Scientist: The target is a BON domain-containing protein from Rhodothermus.

Target sequence: MTLGHSPSPSHTASDHALALRLARVLEQIPACAIHVYVVEGHVTLCGRVASEDVLTQLLERVRTTPGVRSVKSSVHVLSTTPPISPLGI

Starting antibody Fv, numbered sequentially along each chain: VH: EVQLVESGGGLVQPGGSLRLSCAASGFTLSNHHMHWVRQAPGKGLEWVARINPSNGDSRYADSVKGRFTISADTSKNTAYLQMNSLRAEDTAVYYCARALGTTPKSRRLLLYWGQGTLVTVSS VL: DIQMTQSPSSLSASVGDRVTITCRASQDLLDNNFNLLAWYQQKPGKAPKLLIYWADNLLSGVPSRFSGSGSGTDFTLTISSLQPEDFATYYCQQGYSDLPTFGQGTKVEIK

Computed backbone of the complex, before any changes:
């Protein structure tokens, strides 16, 4: 089935404008690598950050950006705690 | 690797006083609100107090207001709970906790918790 | 003060069951697109652990079988397939007012 049809240009343009606003928000946050995907104001974030504090700051800033209707996060927090080996007893 | 370690709990007579400490590591205390939450044996969680260590601004639950004082020493990265005029109903495990973040959207939600310290008020 | 009422107070369930816990606030907890509501898990003898904040945001490292939903005054914690390590007491907590309050807790026990 071909989807295509006639997507609304204003929907696509609105998502592009939102993605640009979010890109500028992300530049202000010390993050390792964050990718943003926007569909109809629904935002998905992927990547990694150094701490839970950075992640909370990121999510709060993204949720308050005009045009954001929802946020889904697959962002991972980097751990600095060495793994504990069960066999290293 | 944020850690909070409570100390100073013990057995005390009614009307007595006790000072709890919450030693913090892995973050700078002055940047985050600190909270005390208690849990009586077999009961639920009860919020007690919080402080903004940067300016000393404090709030208390009505059940402890006037008897307890929360404080912070940023040079020692430690928060305190001074408990005066203790009553049997103050018997609980006392936890310190650090806020999730620094804004009104996050400073009253609790991310990191210590292991707790037991206070027993009994004759 | 904002009252937080959980239901049920306790439940018995088997490994693999879907578990649903509800929390009702006496006031609207929505603040500019943020529901100021958290869920905590507590095992006997241990400190509580944050699972979910802003009603539906899963803390990093928390298993994806946990989810939160709801807005305003009515909130739900769901465990889609209960695991042995999930037997614990769960608390909701509002962070809307300057006097945070907790629900009375919901104990999830092995059937």
């Amino acid at each position: 089935m071909t989807l295509g049809h006639s997507p609304s240009p204003s929907h696509t343009a609105s998502d592009h404008a939102l993605a640009l606003r979010l890109a500028r928000v992300l530049e202000q946050i010390p993050a390792c690598a964050i990718h943003v995907y926007v569909v109809e104001g629904h935002v998905t974030l992927c990547g990694r950050v150094a701490s839970e504090d950075v992640l909370t700051q990121l999510l709060e800033r993204v949720r308050t950006t005009p045009g954001v209707r929802s946020v889904k996060s697959s962002v991972h927090v980097l751990s600095t705690t060495p793994p504990i080996s069960p066999l290293g007893i | 690797e944020v850690q909070l370690v409570e100390s100073g709990g013990g057995l005390v007579q009614p009307g007595g006083s006790l000072r709890l400490s919450c030693a913090a590591s892995g973050f700078t205390l002055s940047n985050h609100h600190m909270h005390w939450v208690r849990q009586a044996p077999g009961k639920g969680l009860e919020w007690v107090a919080r402080i903004n260590p940067s300016n000393g601004d404090s709030r208390y639950a009505d059940s402890v207001k006037g008897r307890f004082t929360i404080s912070a020493d940023t040079s020692k990265n430690t928060a305190y709970l001074q408990m005066n005029s203790l009553r049997a109903e103050d018997t609980a495990v006392y936890y310190c906790a650090r806020a999730l973040g620094t804004t009104p959207k996050s400073r009253r939600l609790l991310l990191y918790w210590g292991q707790g310290t037991l206070v027993t008020v009994s004759s | 003060d904002i009252q937080m009422t959980q239901s049920p107070s306790s439940l018995s369930a088997s490994v693999g069951d879907r578990v649903t816990i509800t929390c009702r606030a006496s006031q609207d907890l929505l603040d500019n697109n943020f529901n100021l509501l958290a869920w905590y898990q507590q095992k006997p003898g241990k400190a509580p652990k944050l699972l979910i904040y802003w009603a539906d945001n899963l803390l990093s490292g928390v298993p994806s079988r946990f989810s939160g939903s709801g807005s305003g005054t009515d909130f739900t914690l769901t465990i889609s397939s209960l695991q042995p390590e999930d037997f614990a007491t769960y608390y909701c907590q509002q962070g809307y007012s300057d006097l945070p309050t907790f629900g009375q807790g919901t104990k999830v026990e092995i059937k």

Colleague: All structures and outcomes here are computed rather than measured, with each effect drawn from a comparison of predicted interfaces.

Scientist: Take heavy-chain p.Arg98Lys + p.Leu100Ile + light-chain p.Trp54Phe. Arg98 forms a salt bridge with target Asp53, Leu100 rests on target Thr56, and Trp54 covers target Thr56, Leu59, Glu60 and Arg63. Is that a predicted gain or loss for binding?

Colleague: A large loss, with no reliable placement on the target. Although conservative, the changes alter three contacts together, so reach and shape probably matter here.

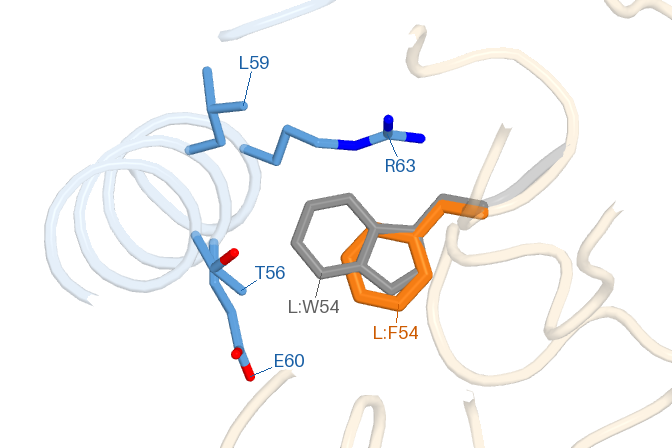
Light-chain p.Trp54Phe overlaid on the baseline pose by target Thr56, Leu59, Glu60 and Arg63, with the old side chain gray, the new orange and target residues blue. Here and below, any dashes link polar atoms that lie close in one sampled model; only those that persist from model to model count as bonds in the text.

Scientist: Judge heavy-chain p.Ala99Gly + p.Lys105Tyr. Ala99 has no steady contact, and Lys105 lies against target Glu60. Does predicted binding drop?

Colleague: Yes, sharply, and the pose becomes uncertain. Tyrosine removes a positive charge beside an acid, while glycine may loosen CDR-H3.

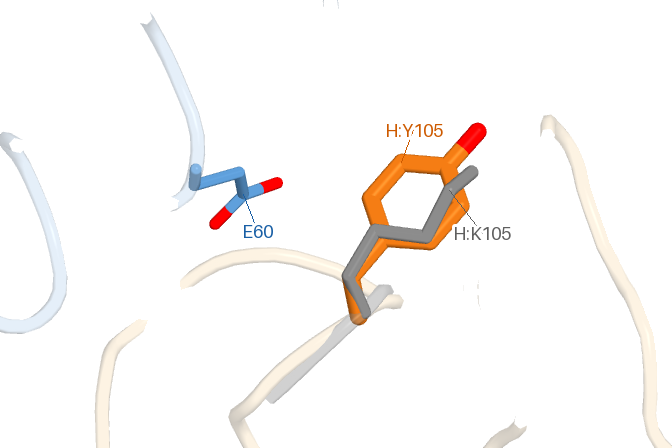
Heavy-chain p.Lys105Tyr overlaid on the baseline pose near target Glu60.

Scientist: Heavy-chain p.Leu100Ser + light-chain p.Trp54Asp + p.Leu59Asn replaces those same Leu100 and Trp54 contacts, plus light-chain Leu59's packing against target Glu52. Should I expect binding to stay intact or change?

Colleague: Expect it to change, much for the worse. No dependable pose emerges. Three hydrophobic side chains become polar, and the aspartate may be repelled by target Glu60.

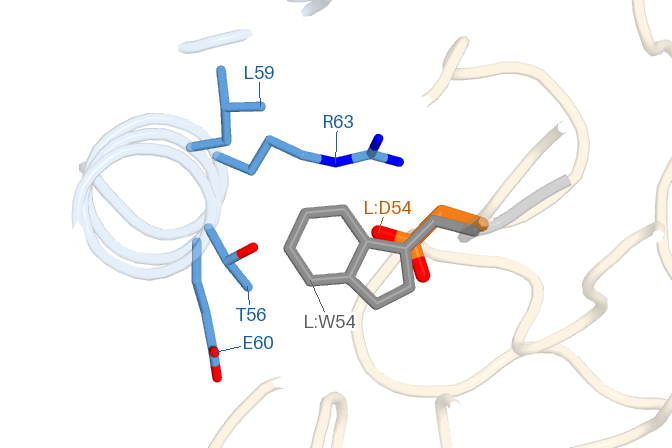
Light-chain p.Trp54Asp overlaid on the baseline pose by target Thr56, Leu59, Glu60 and Arg63.

Scientist: Heavy-chain Thr103 packs against and hydrogen-bonds to target Glu60, while light-chain Tyr53 grazes target Thr56 and Leu59. Is heavy-chain p.Thr103Arg + light-chain p.Tyr53Asn predicted to bind worse than the baseline?

Colleague: Yes, far worse, again without a trustworthy pose. Arginine suits an acid in charge but may not fit threonine's space. The asparagine could also be responsible.

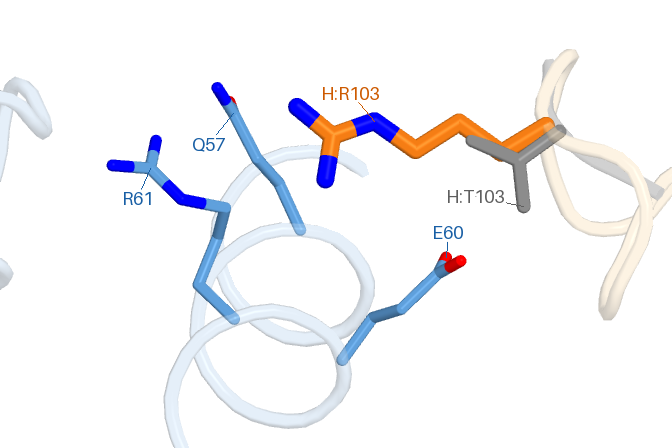
Heavy-chain p.Thr103Arg overlaid on the baseline pose near target Gln57, Glu60 and Arg61.

Scientist: Would light-chain p.Leu30Tyr + p.Tyr53Arg be a modelled gain or loss? Leu30, in CDR-L1, has no steady contact, and Tyr53 is that grazing framework residue.

Colleague: A large gain, making this the baseline. Arg53 forms a salt bridge with target Glu52 and a hydrogen bond to target Thr56. Tyr30 makes no steady contact, so arginine is the likelier cause. At target Glu60, a hydrogen bond from heavy-chain Ser106 replaces heavy-chain Lys105's packing.

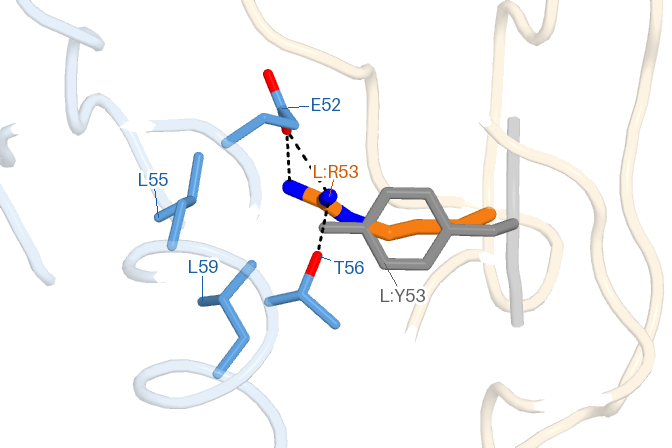
Light-chain p.Tyr53Arg beside target Glu52, Leu55, Thr56 and Leu59.

Scientist: Judge heavy-chain p.His32Tyr + light-chain p.Asn57Gln. His32, in CDR-H1, only brushes target Asp53, as Asn57, in CDR-L2, does target Leu59 and Ser73. Does computed binding drop?

Colleague: No, it climbs, and both changes carry forward. Tyr32 hydrogen-bonds to target Asp53, while Gln57 packs against target Leu59 and hydrogen-bonds to target Arg63. Extra length seems to bring both within reach.

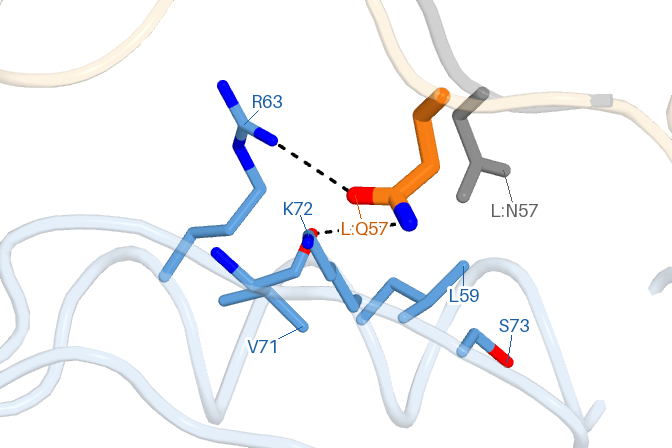
Light-chain p.Asn57Gln near target Leu59, Arg63, Val71 and Ser73.

Scientist: Light-chain p.Asp56Ala + p.Gln57Met alters that glutamine and Asp56, which forms a salt bridge with target Arg63. Should I expect binding to stay intact?

Colleague: No, expect it to worsen. Met57 still rests on target Leu59, but neither new residue bonds to target Arg63, which probably explains the decline. Light-chain Arg53 also loses its hydrogen bond to target Thr56.

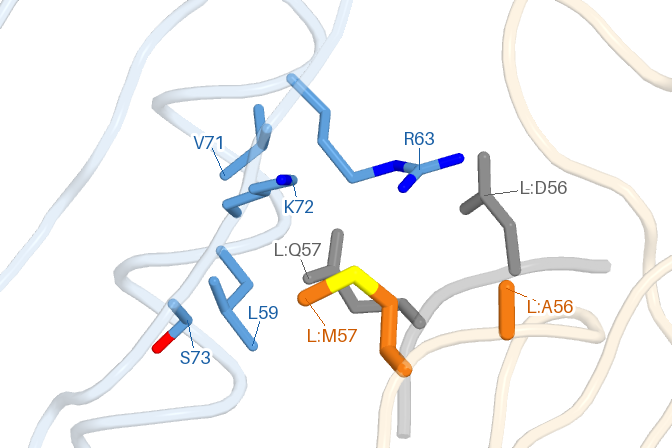
Light-chain p.Asp56Ala + p.Gln57Met near target Leu59, Arg63 and Val71.

Scientist: Heavy-chain Arg98 pairs with target Asp53, and heavy-chain Leu111 leans on target Glu52. Is heavy-chain p.Arg98Trp + p.Leu111Phe a worse predicted binder than the baseline?

Colleague: Yes, much worse, and the pose shifts. Phe111 touches target Glu52 and Thr80, but Trp98 finds no steady partner. Heavy-chain Ser106 and light-chain Arg53 each lose a hydrogen bond. Added bulk apparently cannot replace the charge pair.

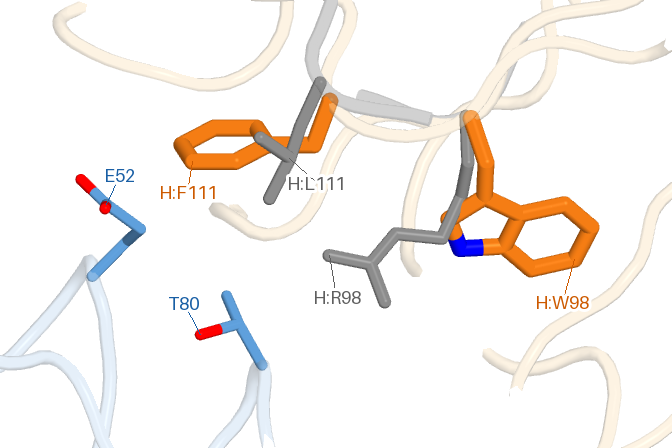
Heavy-chain p.Arg98Trp + p.Leu111Phe near target Glu52 and Thr80, with the old binder overlaid on the new pose.

Scientist: Light-chain Phe34 lies across target Glu60, Arg63 and Thr64, and light-chain Arg53 bonds to target Glu52 and Thr56. Would light-chain p.Phe34Leu + p.Arg53Tyr be a predicted gain or loss?

Colleague: A loss. Leu34 keeps only target Arg63 and Thr64, Tyr53 returns to grazing, and light-chain Asn33 loses its backbone hydrogen bond to target Arg63. I suspect the missing salt bridge most.

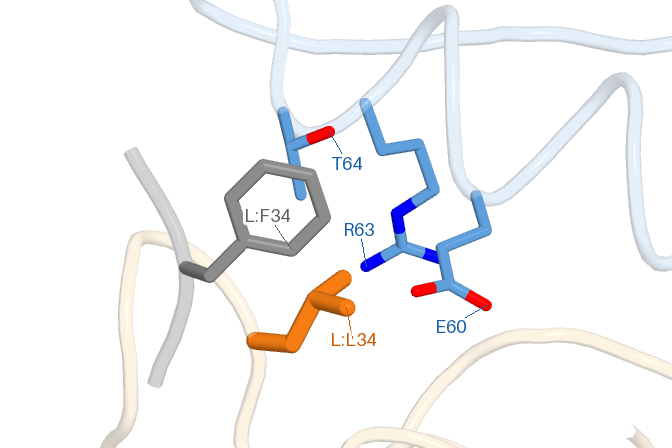
Light-chain p.Phe34Leu beside target Glu60, Arg63 and Thr64.

Scientist: Judge heavy-chain p.Ser106Leu + light-chain p.Arg53Gln, replacing that arginine and the serine that hydrogen-bonds to target Glu60. Does modelled binding drop?

Colleague: Yes, steeply, leaving no credible pose. Glutamine lacks the charge and leucine the hydroxyl, so two target acids probably lose partners together.

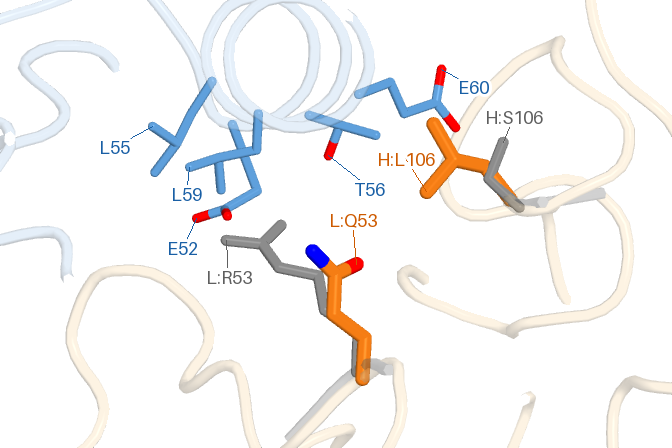
Heavy-chain p.Ser106Leu + light-chain p.Arg53Gln overlaid on the baseline pose near target Glu52, Thr56 and Glu60.

Scientist: Light-chain Asp56 pairs with target Arg63, and light-chain Leu59 touches target Glu52. Should I expect light-chain p.Asp56Ser + p.Leu59Ile to preserve binding or change it?

Colleague: Expect a change for the worse. Ile59 keeps its packing, but Ser56 has no steady contact. As with alanine there, losing the negative charge is the likely cost.

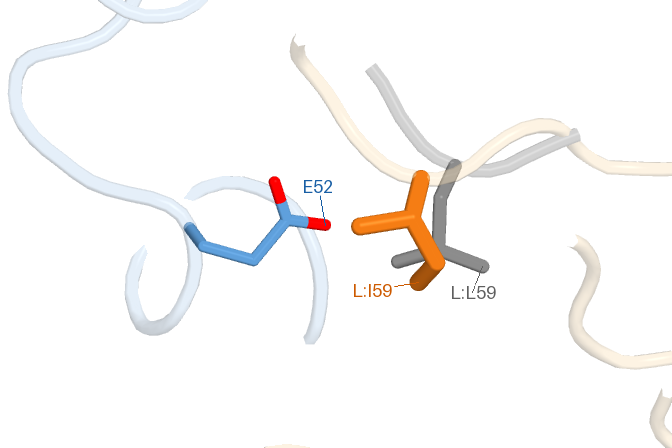
Light-chain p.Leu59Ile beside target Glu52.

Scientist: Heavy-chain Tyr32 and Thr103 hydrogen-bond to target Asp53 and Glu60, respectively. Is heavy-chain p.Tyr32Glu + p.Thr103Gly predicted to be worse than the baseline?

Colleague: Yes, far worse. Glu32 makes no steady contact, plausibly repelled by target Asp53, and Gly103 hardly reaches target Glu60. Heavy-chain Lys105 gains packing and a backbone hydrogen bond there, which does not make up for it.

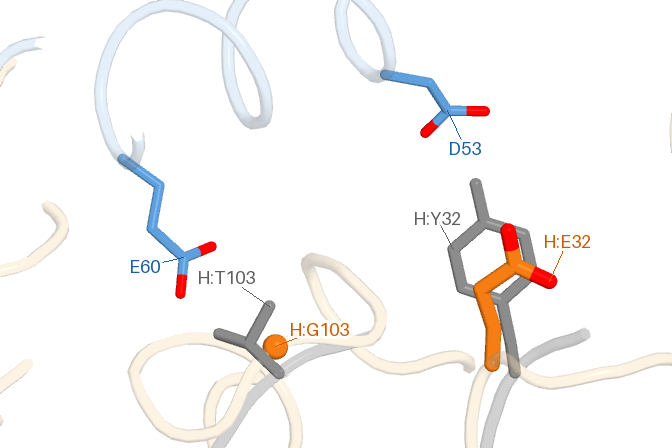
Heavy-chain p.Tyr32Glu + p.Thr103Gly near target Asp53 and Glu60.

Scientist: Heavy-chain Tyr112 skims target Glu52 and Asp53, while light-chain Arg53 holds target Glu52 and Thr56. Would heavy-chain p.Tyr112Trp + light-chain p.Arg53Thr be a computed gain or loss?

Colleague: A large loss, with no convincing placement. Threonine is short and cannot form the salt bridge, though crowding by tryptophan may contribute.

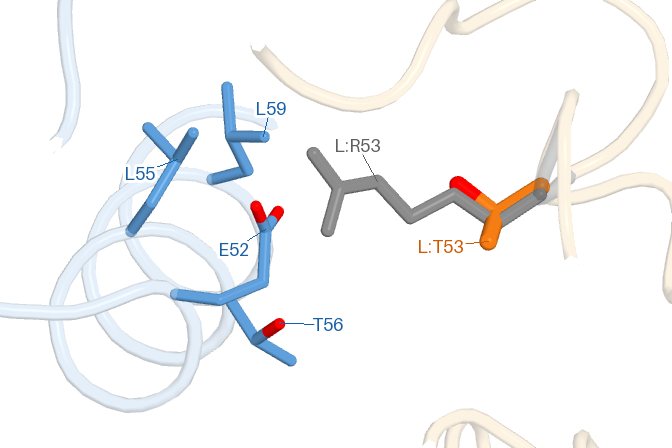
Light-chain p.Arg53Thr overlaid on the baseline pose by target Glu52, Leu55, Thr56 and Leu59.

Scientist: Judge heavy-chain p.Lys105Arg + light-chain p.Phe34Leu + p.Leu59Lys. Lys105 now just brushes target Glu60, Phe34 covers target Glu60, Arg63 and Thr64, and Leu59 meets target Glu52. Does predicted binding drop?

Colleague: No, it rises, and this becomes the baseline. Arg105 forms a salt bridge with target Glu60, Leu34 keeps target Arg63 and Thr64, and Lys59 packs against target Glu52. Light-chain Asn32 also reaches target Thr64. Heavy-chain Ser106 and light-chain Arg53 each give up a hydrogen bond, and light-chain Trp54 leaves target Arg63. The new bridge plausibly outweighs those losses, though no mutant isolates it.

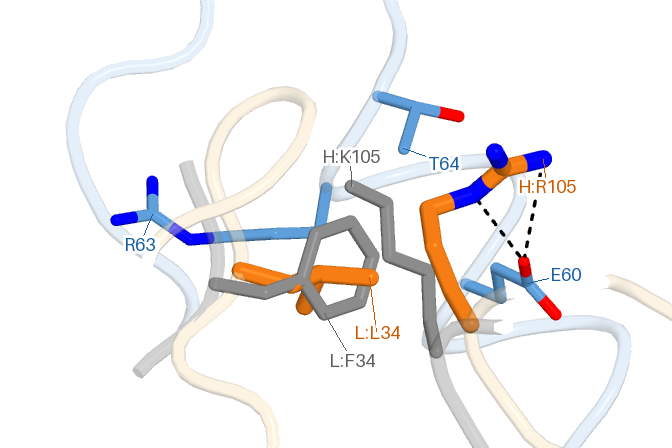
Heavy-chain p.Lys105Arg + light-chain p.Phe34Leu beside target Glu60, Arg63 and Thr64.

Scientist: Light-chain Leu34 sits on target Arg63 and Thr64, and light-chain Arg53 pairs with target Glu52 and touches target Leu55. Should I expect light-chain p.Leu34Trp + p.Arg53Tyr to leave binding intact?

Colleague: No, expect it to worsen greatly. Trp34 adds contact with target Glu60, but Tyr53 forfeits the bridge. Light-chain Asn32 loses target Thr64 and light-chain Asn33 its bonds to target Arg63, so the bulky ring may also disturb CDR-L1.

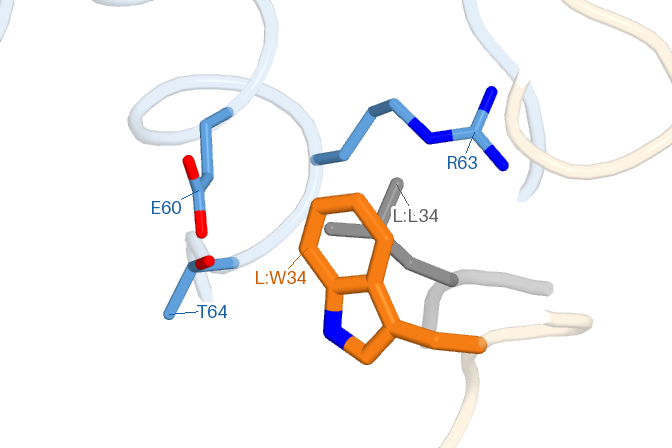
Light-chain p.Leu34Trp beside target Glu60, Arg63 and Thr64.

Scientist: Heavy-chain Arg98 and Arg105 form salt bridges with target Asp53 and Glu60, respectively. Is heavy-chain p.Arg98His + p.Arg105Phe a worse modelled binder than the baseline?

Colleague: Yes, it is worse. His98 has no steady contact, and Phe105 packs against target Glu60 and Thr64. That packing and heavy-chain Ser106's restored hydrogen bond seem insufficient to replace two charge pairs.

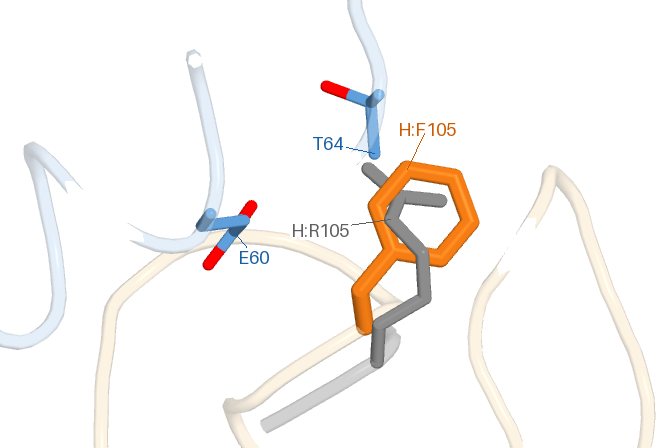
Heavy-chain p.Arg105Phe beside target Glu60 and Thr64.

Scientist: Heavy-chain Arg98 holds target Asp53, while light-chain Asn33 hydrogen-bonds to target Arg63 and to the backbone of target Arg63 and Val68. Would heavy-chain p.Arg98Ala + light-chain p.Asn33Asp be a predicted gain or loss?

Colleague: A large loss. Ala98 makes no steady contact, and Asp33 only skims target Arg63 and Thr64. Besides the missing bridge, aspartate lacks asparagine's amide donor, which the target backbone probably needs.

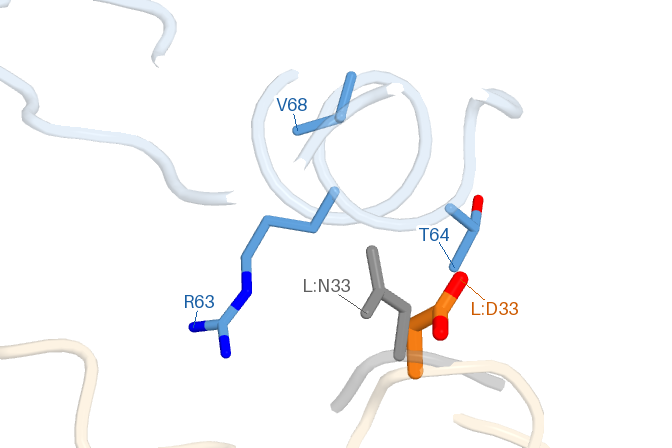
Light-chain p.Asn33Asp near target Arg63, Thr64 and Val68.

Scientist: Which design comes out best overall?

Colleague: The one carrying heavy-chain p.His32Tyr + p.Lys105Arg + light-chain p.Leu30Tyr + p.Phe34Leu + p.Tyr53Arg + p.Asn57Gln + p.Leu59Lys. It has a confident modelled interface and is predicted to bind far better than the start.

Final sequence: VH: EVQLVESGGGLVQPGGSLRLSCAASGFTLSNYHMHWVRQAPGKGLEWVARINPSNGDSRYADSVKGRFTISADTSKNTAYLQMNSLRAEDTAVYYCARALGTTPRSRRLLLYWGQGTLVTVSS VL: DIQMTQSPSSLSASVGDRVTITCRASQDLYDNNLNLLAWYQQKPGKAPKLLIRWADQLKSGVPSRFSGSGSGTDFTLTISSLQPEDFATYYCQQGYSDLPTFGQGTKVEIK

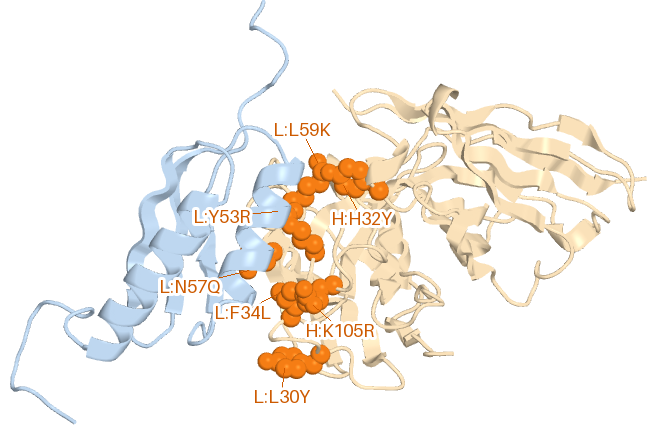
The whole final complex, target pale blue and binder pale orange, with side chains that differ from the start as orange spheres.

Scientist: What does this target want from a binder?

Colleague: The predictions favor an arginine for each of three acids on the target helix: light-chain Arg53 for Glu52, heavy-chain Arg98 for Asp53 and heavy-chain Arg105 for Glu60. Hydroxyls from heavy-chain Tyr32 and Thr103 and light-chain Ser60 support them. Light-chain Trp54 and heavy-chain Leu100 supply hydrophobic packing around target Thr56, with light-chain Leu34 over target Arg63 and Thr64. The amides of light-chain Asn33 and Gln57 suit the backbone at target Val68 and Val71, respectively. Light-chain Asp56 also seems worth keeping, although its bridge is not among the final design's steady contacts.

Since every mutant combines changes, these individual roles are inferences. The predictions argue against trading those arginines for neutral residues, placing acids beside the target's acids, shrinking light-chain Trp54, or adding aromatic bulk at the cost of polar bonds.